# Mutating a minibinder against a molluscan RNase H-like domain protein

The target was a reverse transcriptase RNase H-like domain-containing protein from Mollusca: MTRKGTPNKLLWSESAEKSFMSLRKALTKFPILKLPNLKEPFVLQTDASDRGIGAVLLQDDHGKKLPVAYASRKLKGAECAYATVEKECLAIVWAIQKFRRYLYGTEFIIETDHKPLMYLNRSKLTSSRLMRWALLLQPYRFRIVAIKGRDNVGADYLSRI

The starting binder had 80 residues: MKKRASFRLKIYRAVREALDFIKDAIDDDDDDDDDFTIILAIPIKFKDDDGDDAYAYAIISYNSADNKLKVHIIYQRRRR

Co-folded model of the target and the binder:
């Protein structure tokens, strides 16, 4: 815990290298996907931690979900104090925007290990922040599905680096 | 040899696609202070020296904090 708040380029470079090596290991275990096809279905896995958000973009290939892209960033400023539900929603909003080149104009599934993400799809928005995020997602067509944490390891890992 | 020229072209195209993606990701970020990392895996299908299908990934990683991009090629052995 205390070591994550300290210095700077060396630790950041090491963390980025570990993410790269984790992706390499994951990709060597699975069959190769063809080049991303904007017409094929995508699955977006997201997760948030107390210090970051992460996402894994996968594409279905004959019943297997294979990784296509990873993205992550640290939480900043007021984001670190957001409620858990808000951090999970932020992860979804951020990831959709970062992957919009693949996700816009197609239907996809969002997988997350946090049940109460219904806020993004319901009229029962409890804050102006959640309302603004829901509006940002209006151009996209998706479903949110809860999955077990063990099935969301990639996104969880990325949220903690 | 001739097969290698086609493979290099496919690598070049994969890198170009990744750069377009990263440019879009940067343009979407309205706050220049945000540091993020993106790692893309772009699959490449090619013919090996025996004429059989072979596969690789172009792994492109981008870190906005130092604006550096790294490219690695990972060859797959799954075609047995």

At the site, the binder's first strand paired with the target backbone at V68, Y70 and S72, while its sheet covered target F20, L23 and L27. Its helix and the following acidic loop faced a basic and aromatic patch comprising target W94, K98, F99, R100, R101 and Y102.

All structures and binding effects here are computed estimates, untested by experiment. Each trial mutated the running best binder.

## Trial 1: L40M/K70L

L40M/K70L sharply lowered predicted affinity. Binder L40 had rested against target A69, and binder K70 had formed a salt bridge with target E17. Leucine cannot supply that charge, but the variant had no reliable placement, leaving the cause uncertain.

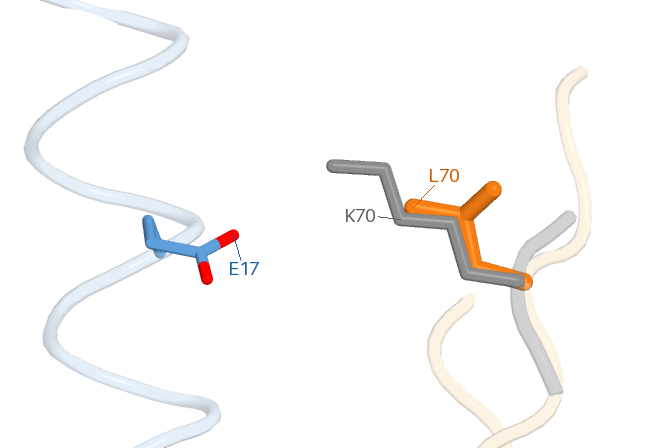
K70L overlaid on the earlier pose near target E17, with the old side chain gray, the new orange and target residues blue. In every panel, a dashed line is a polar contact in that particular model; only those that persist from model to model count as bonds in the text.

## Trial 2: F36H/Q76Y

With F36H/Q76Y, the binder was predicted to grip worse. In its loops, F36 had leaned against target W94 and K98, while Q76 grazed target P31 and I32. No dependable pose emerged, though histidine may be a poor substitute for phenylalanine's nonpolar ring.

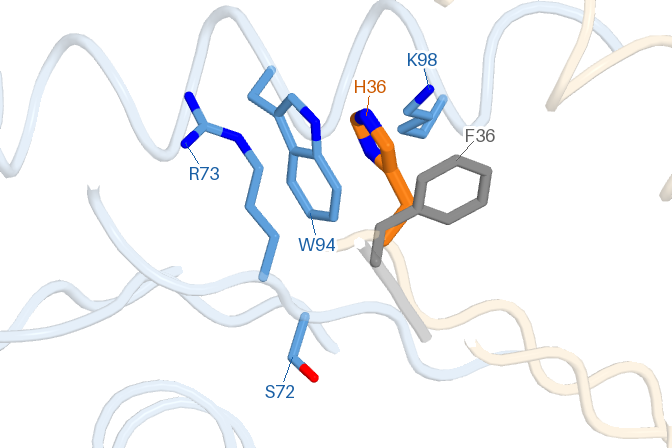
F36H overlaid on the earlier pose near target W94 and K98.

## Trial 3: F21D/P43Y

F21D/P43Y made the modeled complex far less stable. Binder F21 had contacted target F99, R101 and Y102, and binder P43 had met target L33, K34 and L35. Either the new helix charge or the bulkier strand residue could have interfered, but the variant's position was unresolved.

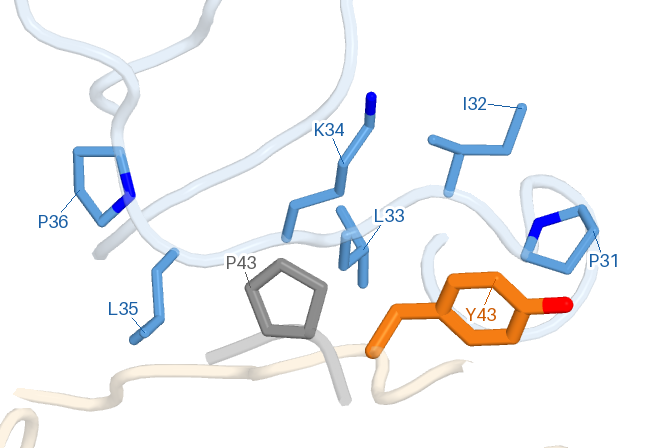
P43Y near target L33, K34 and L35.

## Trial 4: A25G/Y57F

For A25G/Y57F, the computed verdict was impaired binding. Binder A25 had hydrogen-bonded through its backbone to target K98, and binder Y57 to the backbone of target L33. Glycine can loosen a helix and phenylalanine lacks tyrosine's hydroxyl, although without a trustworthy pose both explanations remained guesses.

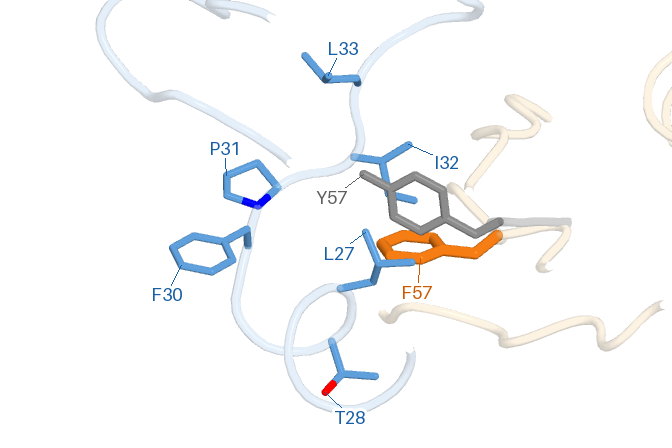
Y57F overlaid on the earlier pose near target L27, I32 and L33.

## Trial 5: D29G/D35F

Against the running best, D29G/D35F left predicted binding about the same. Both loop aspartates had been peripheral. Binder G29 made no lasting contact, and F35, like the aspartate, only brushed target R73 and K74. The pose shifted, separating binder P43 from target L33 and K34. The starting design stayed.

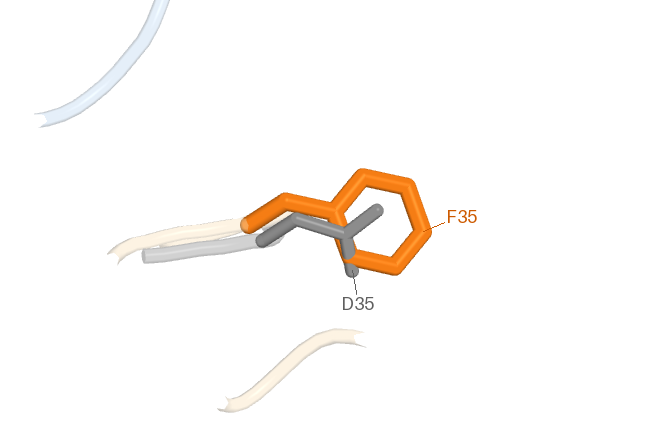
D35F with the old binder overlaid on the new pose and no target residue close enough to draw.

## Trial 6: F21V/D34E

F21V/D34E benefited predicted binding and became the running best. The smaller binder V21 kept target R101 and Y102 but released F99. Binder E34 moved its salt bridge from target K76 to R73, perhaps through glutamate's longer reach. Binder D20, D24 and A25 also gained packing, suggesting a better-seated helix, though neither mutation was tested alone.

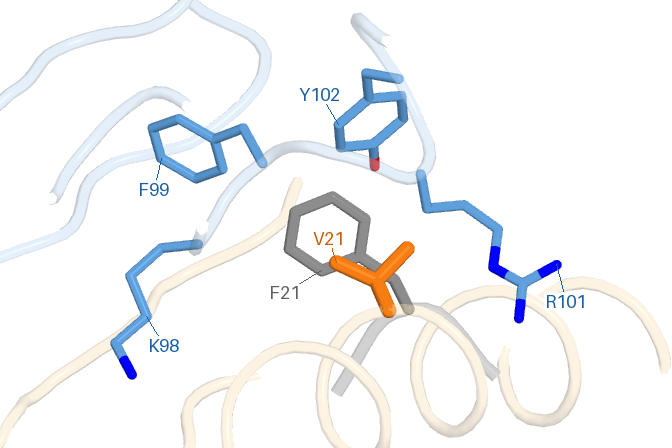
F21V near target F99, R101 and Y102.

## Trial 7: D24S/I44E

D24S/I44E cut predicted affinity severely. Binder D24 had engaged target R100 and formed a salt bridge with R101, while binder I44 skimmed target L35. The variant could not be placed reliably. Removing an acid beside arginines and adding one beside leucine may both have hurt.

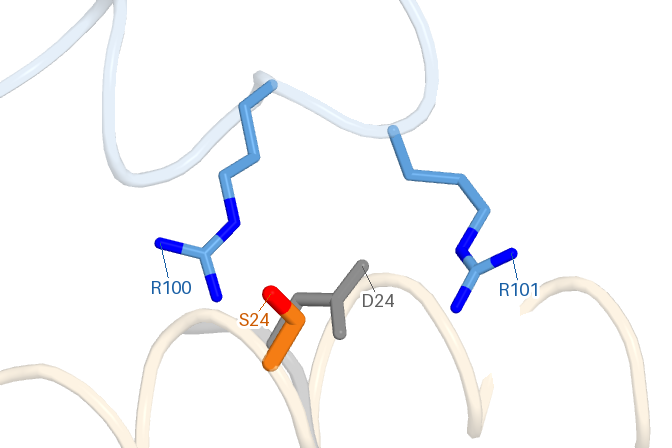
D24S overlaid on the earlier pose near target R100 and R101.

## Trial 8: K45Q/S61G/H72D

With K45Q/S61G/H72D, the modeled grip improved, and all three were carried forward. On the binder's third strand, D72 retained histidine's contact with target F20 and added a salt bridge to R24, a plausible contributor. Binder Q45 still met target L35, and binder G61 lightly touched target F20, where serine had made no stable contact.

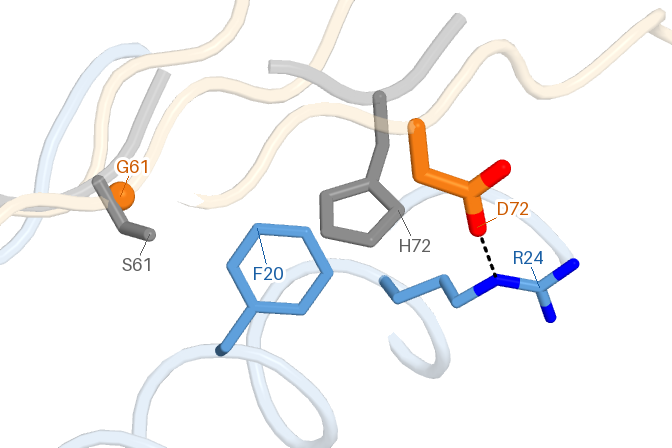
H72D and S61G near target F20 and R24.

## Trial 9: P43L/V71Y

Once the binder acquired P43L/V71Y, the complex was predicted to be much less stable. Binder L43 kept proline's contact with target P36 and reached I32, which binder Q76 lost. Binder position 71 still only grazed target F20. These changes did not explain so large a drop.

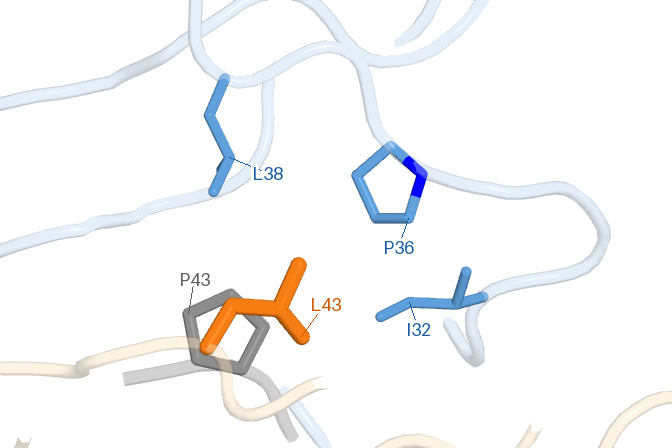
P43L near target I32 and P36.

## Trial 10: I39Y/R79M

The predicted verdict on I39Y/R79M was major impairment. Binder Y39 preserved strand pairing with target Y70 and hydrogen-bonded to A16, but lost isoleucine's contact with target L23. Binder T37 and N63 both lost target A16, suggesting the ring crowded its neighbors. Binder M79 gave up only a marginal touch on target L33.

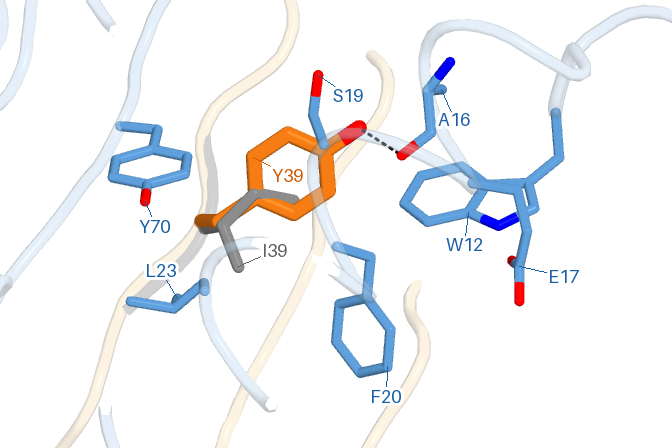
I39Y near target A16, L23 and Y70.

## Trial 11: S6L/I38L/K70D

Compared with the running best, S6L/I38L/K70D diminished computed binding. Binder position 6 stayed outside the interface, and L38 added target A71 while keeping F99. Binder D70 lost lysine's salt bridge to target E17 and most contact with F20, making the charge reversal a likely suspect.

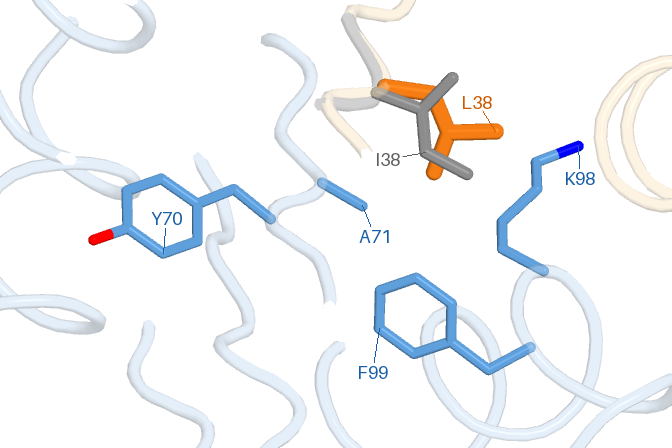
I38L near target A71 and F99.

## Trial 12: I39Q/P43A/N63H

I39Q/P43A/N63H was very harmful to predicted binding. Binder I39 had nestled among target S19, F20, L23 and Y70, a largely nonpolar setting that probably disfavors glutamine. However, binder P43 had also met target P36, and binder N63 target W12 and A16. No credible pose was available to separate the effects.

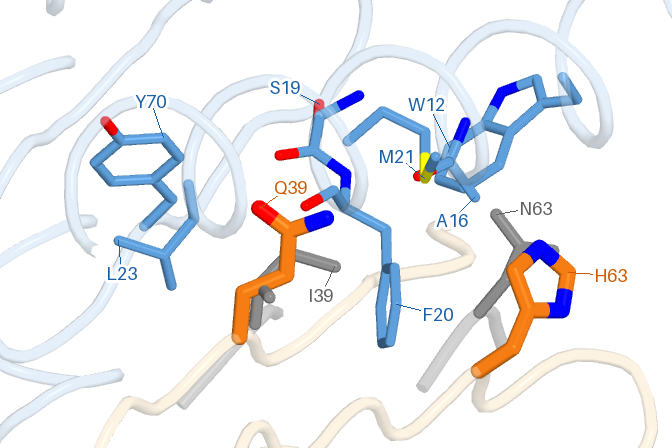
I39Q and N63H overlaid on the earlier pose near target W12, F20 and Y70.

## Trial 13: T37I/N63D/K68T

T37I/N63D/K68T raised predicted affinity and became the running best. Binder I37 kept its backbone bond to target S72 and extended its packing from A16 to S15. Binder D63 retained target W12 and A16 while adding hydrogen bonds to S13, and binder T68 and D66 newly reached target L11. This broader coverage may have outweighed the salt bridge lost between binder D28 and target R100.

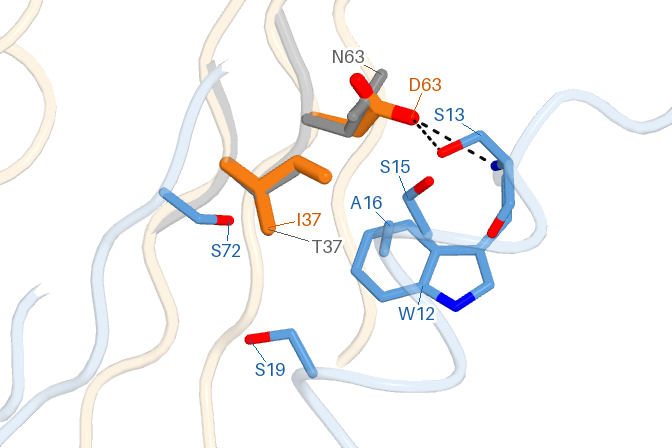
T37I and N63D near target W12, S13, S15 and A16.

## Trial 14: F36W/I59L/D66T

With F36W/I59L/D66T, the expected grip was far weaker. Binder F36 had contacted target W94 and K98, binder I59 target F20, R24 and L27, and binder D66 target L11. Tryptophan's bulk might have disturbed the loop, but the new arrangement was too uncertain to tell.

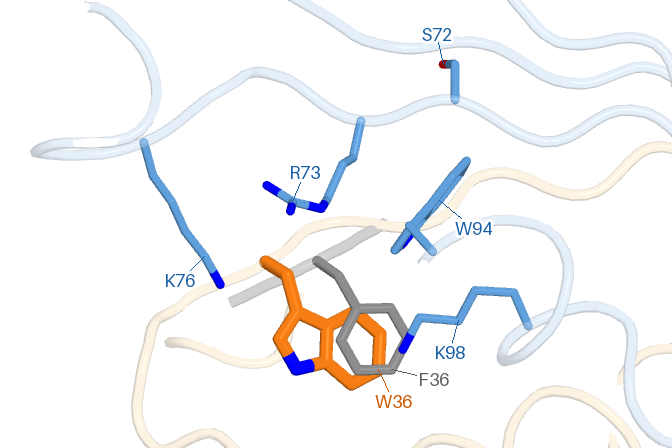
F36W near target R73, W94 and K98.

## Trial 15: Y55V/I59L

Y55V/I59L left the modeled complex about as stable and was not kept. On the binder's second strand, V55 traded target I32 and L35 for L33, and binder L59 traded target L27 for L23. Such hydrophobic exchanges may have balanced out, suggesting I59L alone did not cause the previous loss.

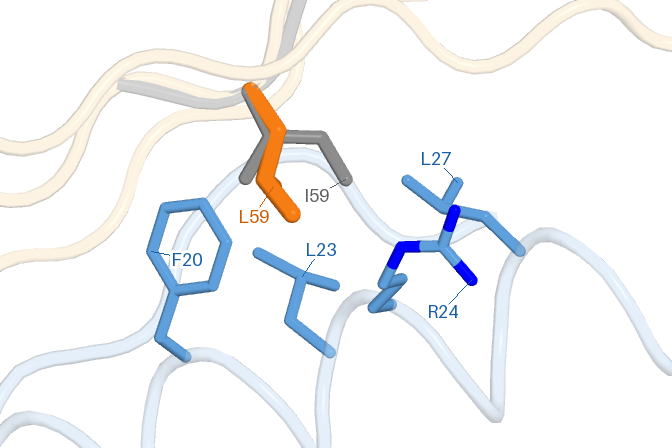
I59L near target F20, L23, R24 and L27.

## Trial 16: D35E/F36L/L40V

Introducing D35E/F36L/L40V greatly impaired predicted binding. Binder E35 gained a salt bridge to target K74, binder L36 retained target W94 and K98, and binder position 40 remained in faint contact. Binder A41 lost target L27. The smaller side chains may have fitted less well, but the contacts hardly accounted for the decline.

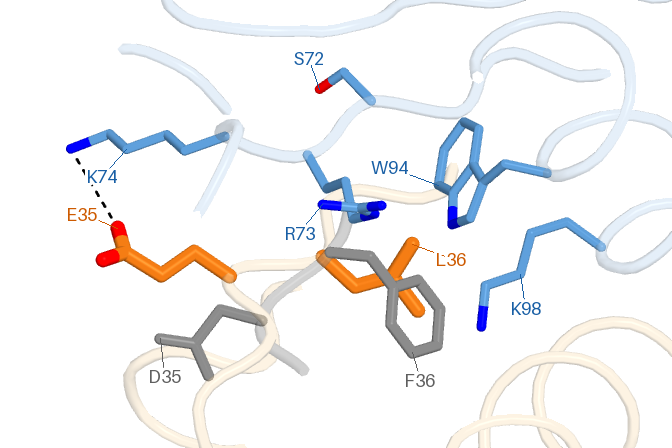
F36L and D35E near target K74, W94 and K98.

## Trial 17: F36W/A41N

Relative to the running best, F36W/A41N gave much poorer computed binding. Binder W36 added target R73, while binder N41 lost target L23 and hydrogen-bonded to the P67 backbone. Binder D28 and E34 lost their salt bridges to target K98, although D28 regained target R100. A rearranged loop or an amide beside leucines could have been responsible.

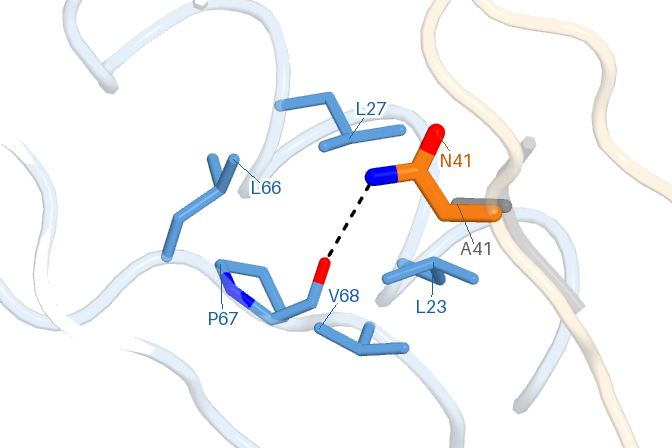
A41N near target L23, L27, P67 and V68.

## Trial 18: F36Q/I37T/L40R

F36Q/I37T/L40R was strongly detrimental to predicted binding. It removed the ring beside target W94 and K98, reverted the isoleucine beside target S15 and A16, and put charge near target L23, V68 and A69. Lost hydrophobic character was a plausible cause, though no convincing pose emerged.

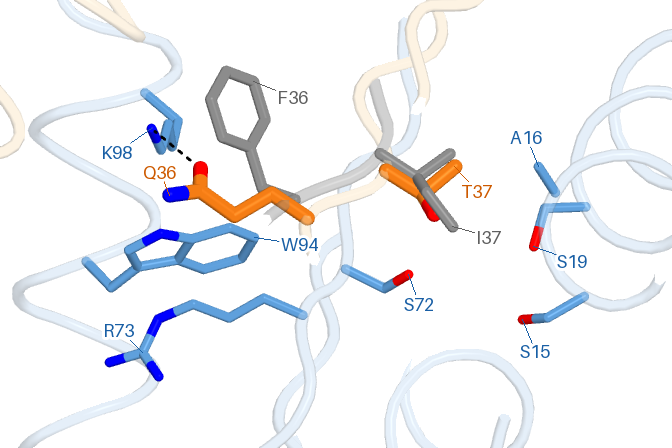
I37T and F36Q near target S15, A16, W94 and K98.

## The best design and what the predictions favor

The overall best came from trial 13 and carried F21V/D34E/T37I/K45Q/S61G/N63D/K68T/H72D. It was predicted to bind far better than the start, with a confidently modeled interface.

Its sequence was: MKKRASFRLKIYRAVREALDVIKDAIDDDDDDDEDFIIILAIPIQFKDDDGDDAYAYAIIGYDSADNTLKVDIIYQRRRR

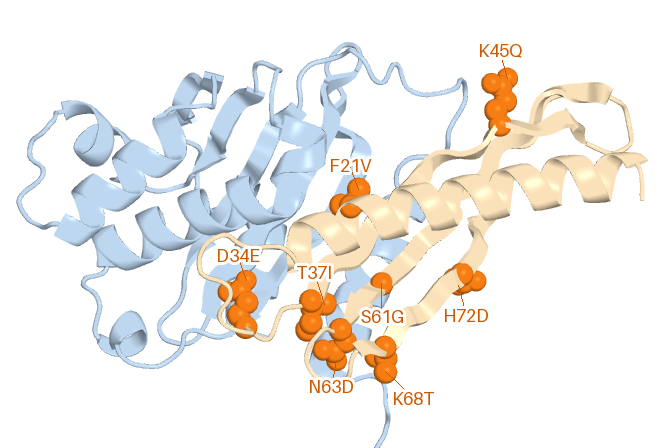
The final complex, with the target pale blue, the binder pale orange and mutated side chains as orange spheres.

Because mutations came in groups, individual preferences are inferences. The predictions favored a strand paired through binder positions 37, 39 and 41, carrying nonpolar isoleucine, isoleucine and alanine. Binder Y57 and I59 extended that hydrophobic face, and F36 covered target W94 and K98.

Around this core, they favored complementary polar groups: binder D20 and D24 against target R101, binder E34 against target R73 and K98, binder D72 against target R24, binder K70 against target E17, and binder D63 against target S13.

Every variant replacing binder D24, F36, I39, L40, A41, P43 or K70 fared worse. The predictions therefore favored keeping those residues, avoiding bulky or polar substitutions in the paired strand, and not sacrificing hydrophobic fit for an extra hydrogen bond or salt bridge.